Q: What is the target?

A: It is a DNA packaging protein of the DLP12 prophage, from Gammaproteobacteria, possibly just one domain of it. The site is mostly helical, with a hydrophobic surface bordered by charged side chains. Every structure here is modelled, and each gain, loss or lack of change is calculated, not measured.

Q: The target sequence is: MCIRDRLTRAQADAQELKNARDSAEVVETAFCTFVLSRIAGEIASILDGLPLSVQRRFPELENRHVDFLKRDIIKAMNKAAALDERVPGLLSEYIEQSG

The starting design, a 72-residue minibinder, is: SRERLEELAENFSLETIEELKEFVREHVPEEDAASMVRLLDYAEELYRKGPEGREIARAIYMAIILIVMLMQ

A model of the two together, with the target as the first chain:
């Protein structure tokens, strides 16, 4: 499965979540949590493969260039994971406000 | 501005890479924005290397857009 196919799937999942919220349908918090977790995982999967792809396609690039890229890729992957971890806290806040 | 991200997601070019950098600088907290802008600088460099680099650049570009969408 190529990178473009994975990106297309991630974009579709993000749009599906937006559509559910915009339609004012009753959306359970468990569903939102599941979709957000899926999107975060897809982002991380795409990003994790990029340093190797660069090395394969551009072997003339020195390892230090790829290491710099990898540092920022890891930061992006960590941010995506942190967004997924925030969902339980948002659920608790939503329940308290809905009381 | 969510509409802006959706427009950027549907268009990919050297020009939209620069526009995404500007969007990130304006809307993303500074601690995350610097790293994202560096990735987009690298994406631009890869874009200029030809079709194979452009594919990787698109992956970086779309990943940044998706992360920023989730942050909003």
């Amino acid at each position: 499965m190529c990178i473009r196919d994975r990106l297309t799937r991630a974009q579709a999942d993000a749009q599906e979540l937006k559509n559910a919220r915009d339609s004012a349908e009753v959306v359970e918090t468990a569903f939102c949590t599941f979709v957000l977790s899926r999107i975060a995982g897809e982002i991380a999967s795409i990003l994790d493969g990029l340093p190797l792809s660069v090395q394969r396609r551009f072997p003339e690039l020195e390892n230090r260039h790829v290491d710099f890229l990898k540092r920022d890729i890891i930061k992006a992957m960590n941010k995506a994971a942190a967004l997924d971890e925030r969902v339980p806290g948002l659920l608790s806040e939503y329940i308290e406000q809905s009381g | 501005s969510r509409e802006r991200l959706e427009e950027l997601a549907e268009n990919f070019s050297l020009e939209t890479i620069e526009e995404l950098k500007e969007f990130v600088r304006e809307h993303v907290p500074e601690e995350d924005a610097a790293s994202m802008v560096r990735l987009l600088d690298y994406a631009e460099e890869l874009y200029r290397k030809g079709p194979e680099g452009r594919e990787i650049a698109r992956a970086i570009y779309m990943a940044i857009i998706l992360i920023v969408m989730l942050m909003q």

How do they meet?

A: Binder helix 4 lies against target I43, L47, L50 and V54, while helix 3 reaches target F58, L69 and D72. Each variant is made from the baseline, the best design so far, and compared with it. Replacements always refer to the binder.

Q: What does A59->P do? A59, in helix 4, rests on target L50.

A: Predicted binding is reduced, and the model cannot place the binder reliably. Proline lacks a backbone NH and probably distorts the helix where it meets the target.

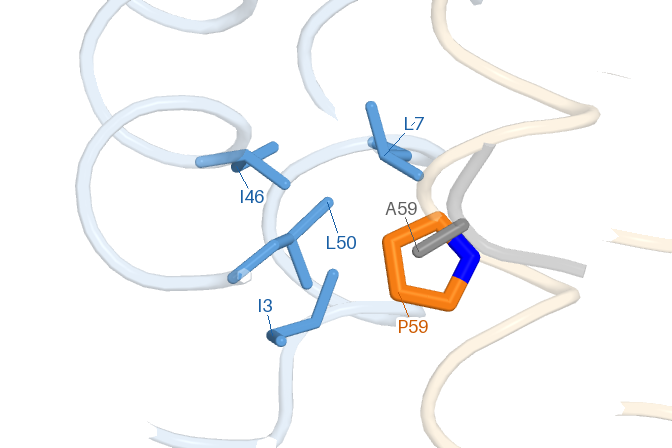
A59->P near target I46 and L50, with the old side chain gray, the new one orange and target residues blue. Each close-up shows one of several predicted models, with close polar atoms joined by dashes; the text follows the consensus of the predictions, so the two can differ.

Q: And E55->R + R58->F + M62->L, all in helix 4? E55 forms a salt bridge with target R57, R58 lies near the like-charged target R4, and M62 touches target L7.

A: Predicted binding is much weaker, with no dependable pose. Arginine at 55 could turn attraction into repulsion, but its effect is not separated from the others.

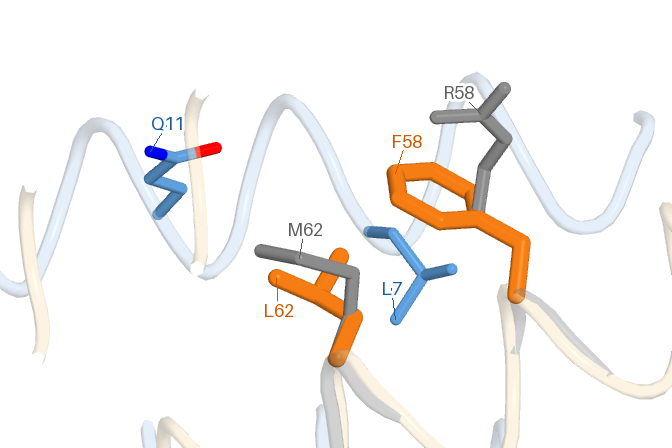
M62->L and R58->F near target L7 and Q11, overlaid on the earlier pose.

Q: R38, in helix 3, lies against target D72 and pairs with its charge, close to target K75. What about R38->S?

A: This is expected to be a weaker binder, and its placement is uncertain. Serine is short and neutral, so losing the salt bridge probably outweighs any relief from repulsion by K75.

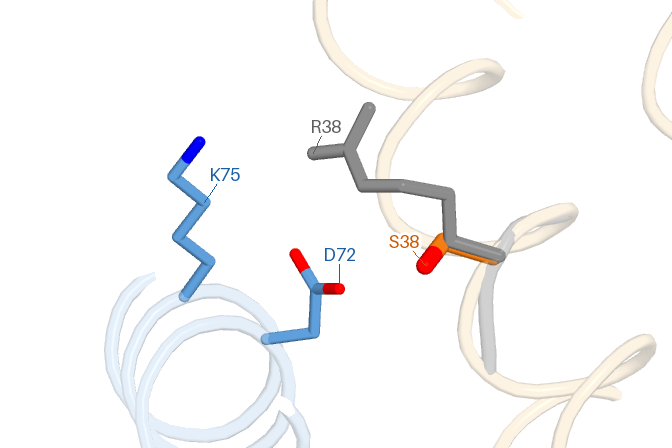
R38->S beside target D72 and K75, overlaid on the earlier pose.

Q: How does R38->V + I56->V + L70->V fare? R38 pairs with target D72; in helix 4, I56 touches target S53 and V54, and L70 touches target I39 and L83.

A: Predicted binding is greatly reduced, and no clear pose emerges. Valine removes the charge and shortens both hydrophobic side chains, plausibly leaving gaps, though each share of the loss is unknown.

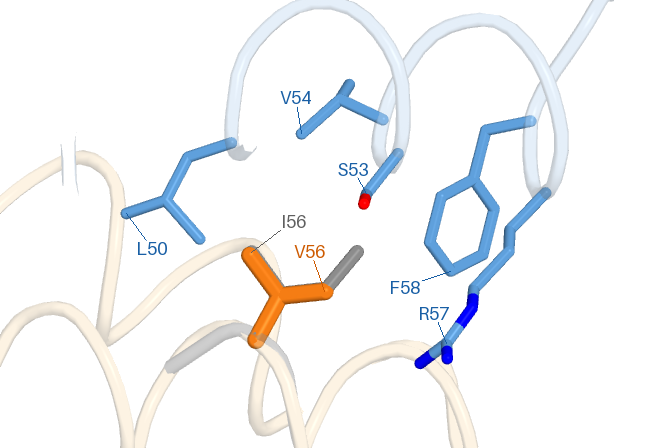
I56->V near target S53 and V54, overlaid on the earlier pose.

Q: What happens with K49->E + G53->S + I56->E? K49 in helix 3 leans on target F58, G53 in helix 4 grazes it, and I56 meets target S53 and V54.

A: Predicted binding is far weaker. The binding geometry is unresolved, but burying a glutamate against V54 would be costly, and the other replacements may contribute.

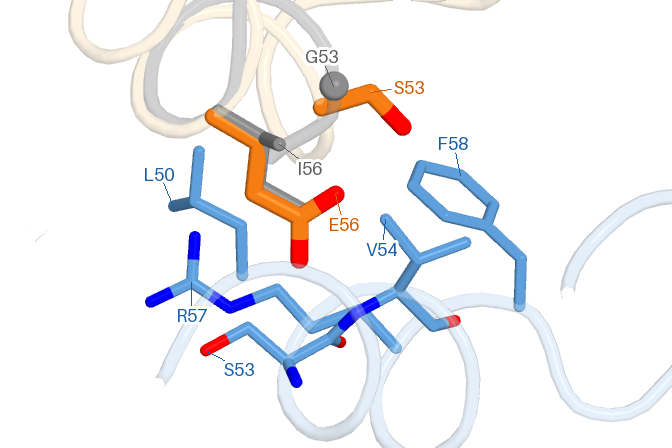
I56->E and G53->S near target V54 and F58, overlaid on the earlier pose.

Q: What about R38->H, at the arginine paired with target D72?

A: Predicted binding is reduced, without a trustworthy pose. Histidine is shorter and mostly uncharged. Together with serine and valine, it suggests that this position needs arginine's reach and charge.

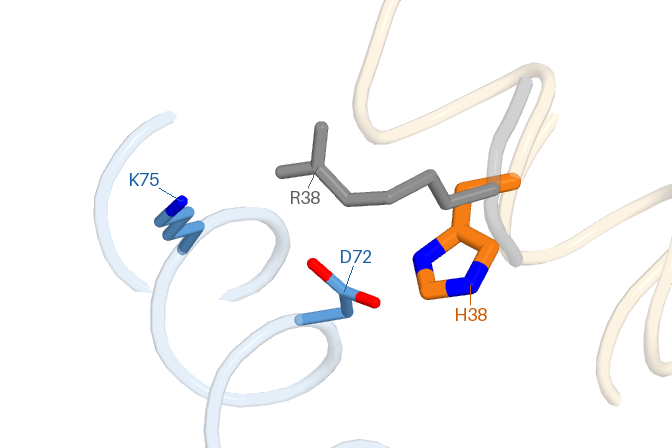
R38->H beside target D72 and K75.

Q: Consider L39->V + E52->F + I56->L. L39 in helix 3 touches target D72, E52 in helix 4 has a backbone hydrogen bond with target R57, and I56 sits on target S53 and V54.

A: The variant is expected to be a much weaker binder, and the model settles on no pose. Two hydrophobic side chains change shape and an acid near R57 disappears; any of these could matter.

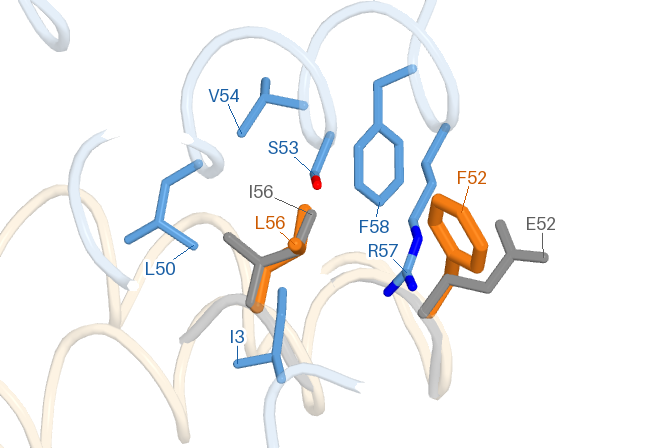
I56->L and E52->F near target V54, R57 and F58, overlaid on the earlier pose.

Q: What does L39->I do alone, where leucine lies against target D72?

A: Predicted binding is much weaker, and the placement is unreliable. Isoleucine is the same size but branches next to the backbone, as valine does, which probably suits this helical position poorly.

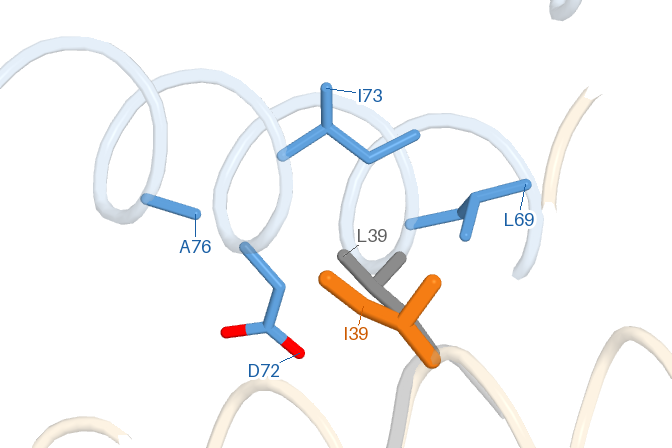
L39->I among target L69, D72, I73 and A76.

Q: And Y42->F + I60->L + I64->L? Y42 in helix 3 rests on target L69. In helix 4, I60 only brushes target L50 and L69, and I64 has no lasting contact.

A: Predicted binding is improved, and this becomes the baseline. F42 nestles among target V54, L61, H65 and L69, L60 presses on target L50, and L64 grazes target A76. Binder E31, D32 and S35 gain contacts with target K75, while E52 and E55 lose their bonds to target R57. Dropping the hydroxyl may suit a largely hydrophobic pocket, and leucine favors helices, but the credit belongs to the set.

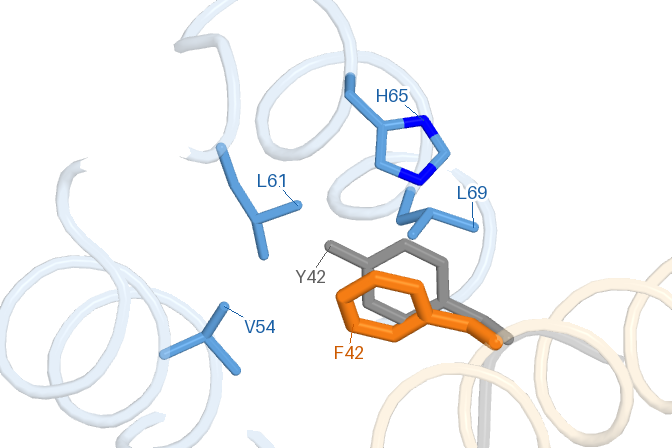
Y42->F among target V54, L61, H65 and L69.

Q: In this baseline, E6 in helix 1 forms a salt bridge with target K18. What does E6->Q do?

A: Predicted binding is essentially unchanged, so the baseline stays. Q6 makes no persistent contact, and binder M62 loses touch with target L7 and Q11. This peripheral salt bridge seems to contribute little.

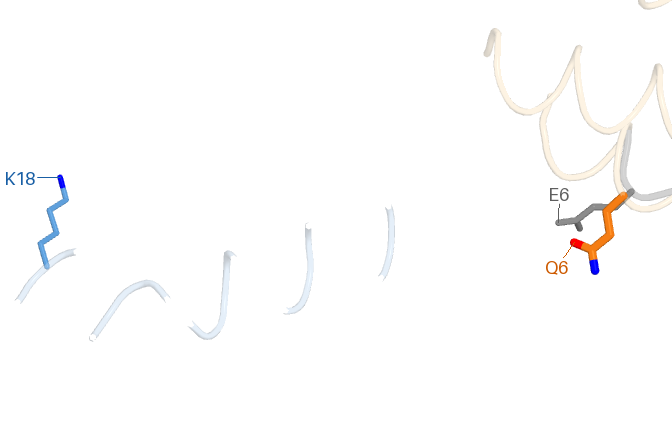
E6->Q near target K18.

Q: What about E31->I + L60->V + M71->H? E31 in helix 3 has a backbone hydrogen bond with target K75, L60 presses on target L50, and M71 in helix 4 skims target R86.

A: Predicted binding is greatly reduced. H71 touches target K79 and L83 and hydrogen-bonds to the K79 backbone, but V60 hardly reaches L50, and positions 31, 32 and 35 lose their hold on K75. Those losses may outweigh the new contacts.

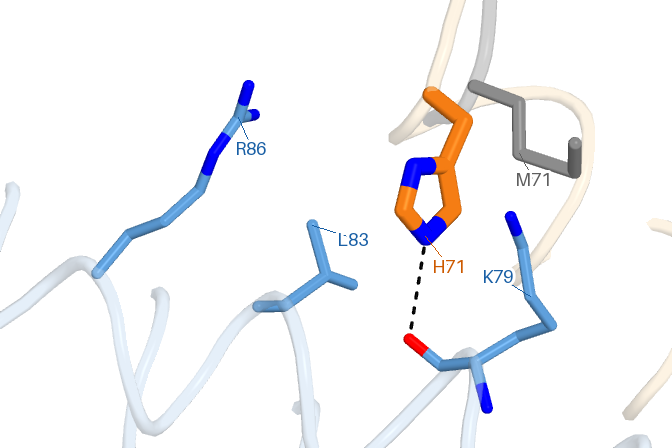
M71->H near target K79, L83 and R86.

Q: How about L39->Y + G53->L + A63->Y? L39 touches target D72 and I73, G53 grazes target F58, and A63 in helix 4 sits on target L47.

A: This is expected to be a far weaker binder, with no convincing pose. Every replacement adds bulk, so crowding is a likely cause, though it cannot be assigned to one position.

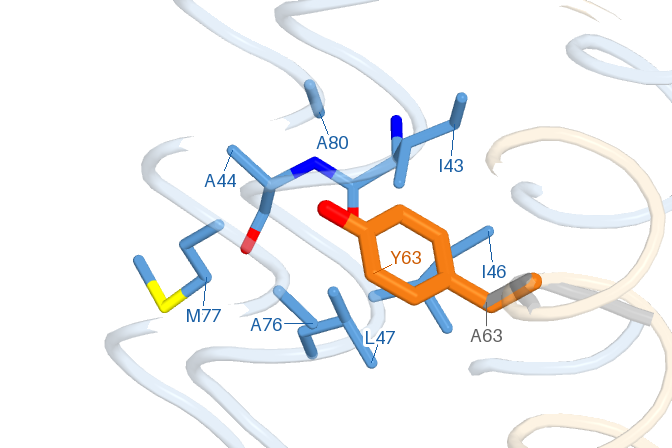
A63->Y near target I43, L47 and A76, overlaid on the earlier pose.

Q: I67, in helix 4, contacts target I43, A76 and A80. What happens with I67->L?

A: Predicted binding is stronger, and L67 joins the baseline. It keeps those contacts and reaches target K79. Binder L70 gains target I39 and A40, and E55 pairs with target R57 again, although some edge contacts fade. Branching farther from the backbone probably lets the helix seat better.

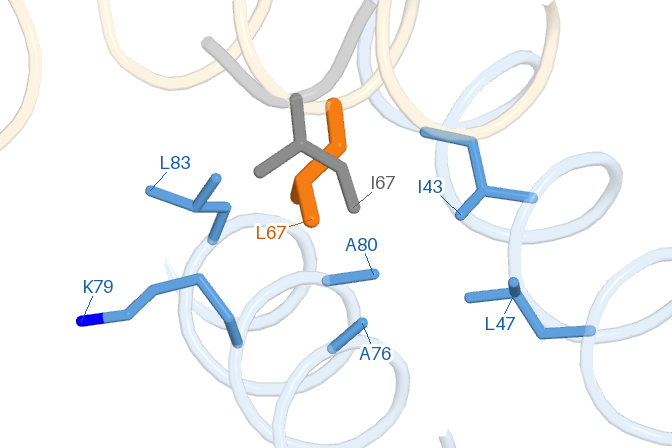
I67->L among target I43, A76, K79 and A80.

Q: And E31->P + F42->I + L67->M? E31 has its backbone bond with target K75, F42 sits among target V54, L61, H65 and L69, and L67 spans target I43, A76, K79 and A80.

A: Predicted binding is much weaker. P31 makes no lasting contact, I42 retains only L69, and M67 loses A80. Binder K49 also lets go of target E60 and L61. Poorer filling of both pockets is plausible, and proline may disturb helix 3.

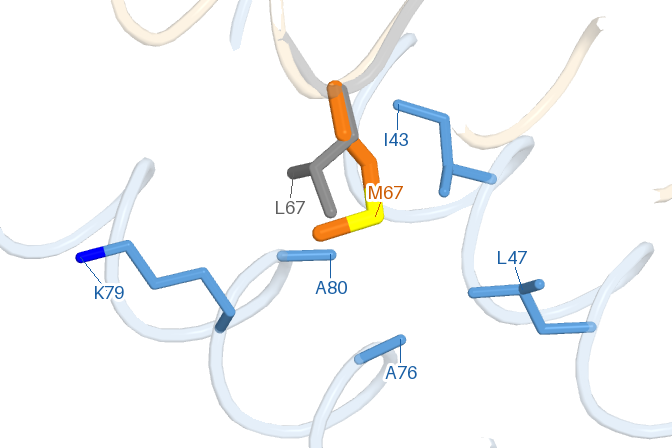
L67->M near target I43, A76, K79 and A80, with the old binder overlaid on the new pose.

Q: E52 now only brushes target R57 and F58. What does E52->D do?

A: Predicted binding is about the same, and E52 is kept. D52 lies against R57, and binder E6 regains its salt bridge with target K18. Either acid seems acceptable at this edge.

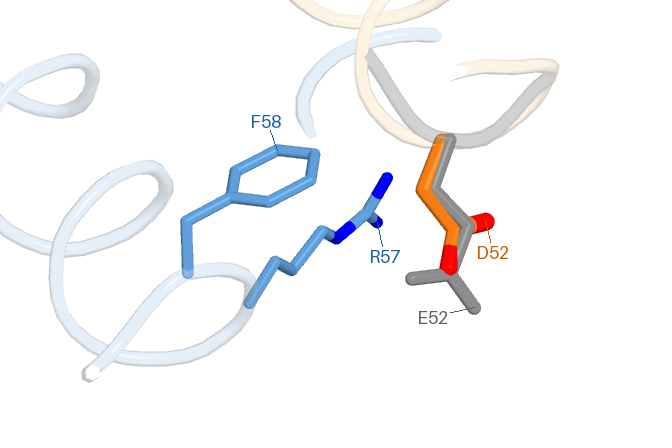
E52->D beside target R57 and F58, with the old binder overlaid on the new pose.

Q: Consider E31->Q + L39->K + L70->A. E31 bonds with target K75, L39 touches target D72 and I73, and L70 covers target I39, A40, I43 and L83.

A: Predicted binding is sharply reduced, and the pose is undetermined. Lysine puts a charge against I73, while alanine would leave a hydrophobic patch uncovered. Both are plausible causes, but neither is isolated.

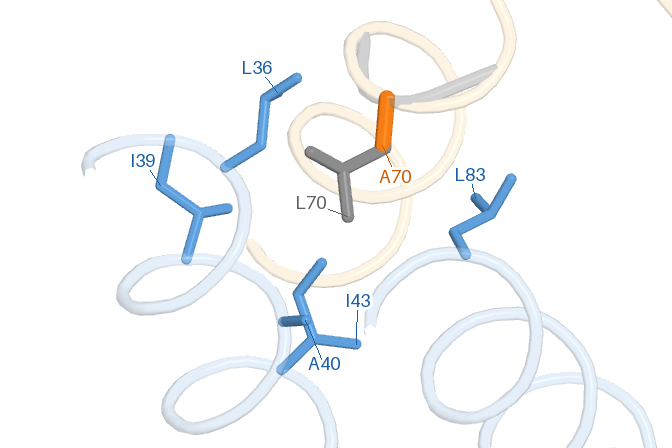
L70->A near target I39, A40, I43 and L83, overlaid on the earlier pose.

Q: What about E44->I + E45->L + L66->A? In helix 3, E44 has no regular contact and E45 hydrogen-bonds to target H65. L66 in helix 4 rests on target I43.

A: The variant is expected to be a stronger binder and becomes the baseline. I44 stays clear of the target, L45 grazes target L61, and A66 still touches target I43. Binder R2 and E6 gain contacts with target K18 and Q15, respectively, while E31 and S35 lose target K75 and F42 loses L61. Alanine might allow a closer approach, but the contacts do not clearly explain the gain.

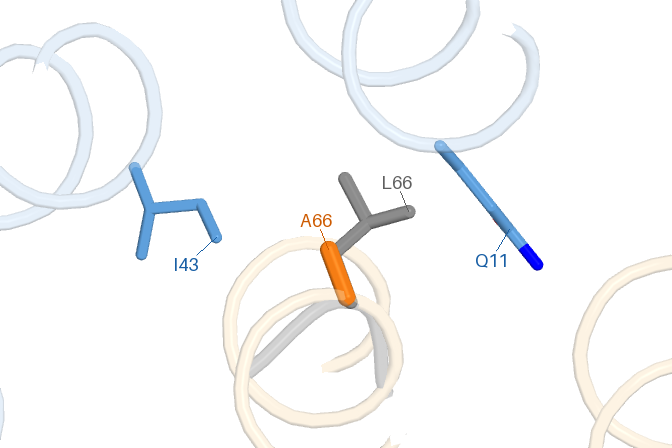
L66->A near target Q11 and I43, with the old binder overlaid on the new pose.

Q: And E6->R + N11->E + E52->D? E6 now hydrogen-bonds to target Q15, N11 is in a loop with no steady partner, and E52 forms a salt bridge with target R57.

A: Predicted binding is effectively unchanged, leaving the baseline in place. D52 preserves the salt bridge, neither R6 nor E11 holds a contact, and binder R2 and M62 slip off target K18 and L7. These outer positions appear tolerant.

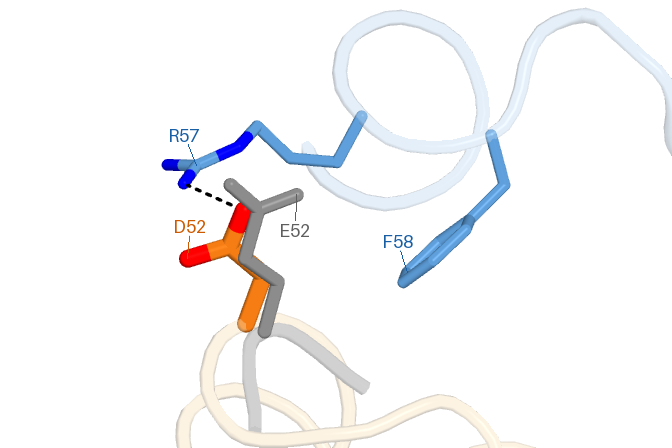
E52->D beside target R57 and F58.

Q: What does L67->W do, where leucine meets target I43, A76, K79 and A80?

A: Predicted binding is far weaker, and no reliable pose is found. Tryptophan is probably too large for a pocket that seems to favor leucine's size and shape.

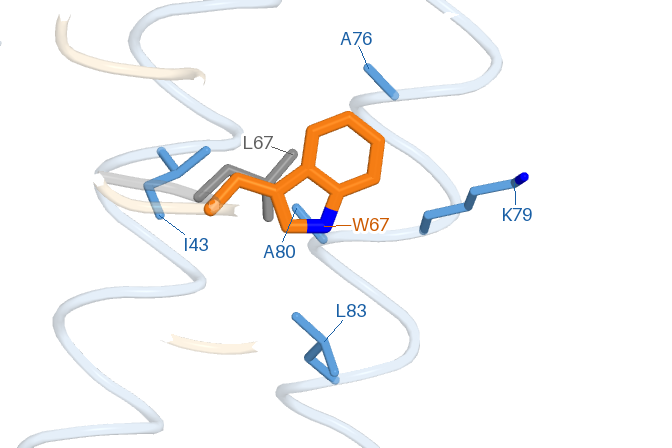
L67->W among target I43, A76, K79, A80 and L83.

Q: Which design is best overall?

A: The one carrying Y42->F + E44->I + E45->L + I60->L + I64->L + L66->A + I67->L. Its predicted binding is much stronger than the starting design's, and its interface is modelled with confidence.

Its sequence is: SRERLEELAENFSLETIEELKEFVREHVPEEDAASMVRLLDFAILLYRKGPEGREIARALYMALIALVMLMQ

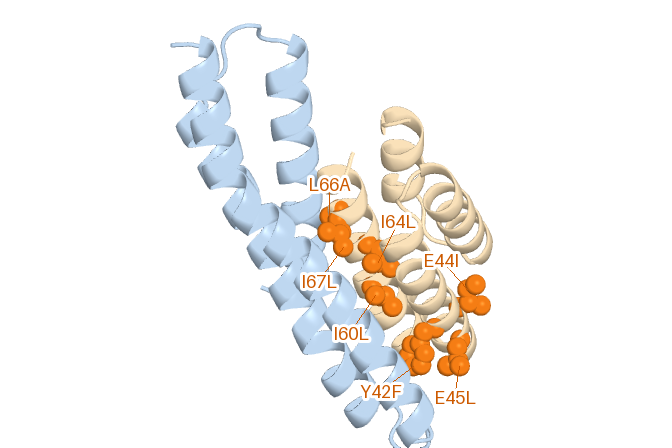
The whole final complex, with the target pale blue, the binder pale orange and side chains differing from the start as orange spheres.

Q: What does this target want from a binder?

A: The predictions favor closely fitted hydrophobic side chains on helices 3 and 4, plus a well-placed charge. Single replacements give the clearest support: leucine at 39 against target D72 and I73, leucine at 67 between target I43 and A80, and arginine at 38 paired with target D72.

Combined replacements suggest, less firmly, phenylalanine at 42 by target V54 and L69, isoleucine at 56 on target V54, and leucines at 60 and 70 on target L50 and I39. Small alanines fit at 63 and 66, facing target L47 and I43. The edge is more forgiving: position 6 tolerates different charges, and 52 takes either acid.

The predictions argue against proline at 59, branching next to the backbone at 39, a short neutral residue at 38 and a bulky ring at 67. Burying charges or shortening the side chains at 42, 56, 60 and 70 also looks unfavorable, though those changes appear only in combinations.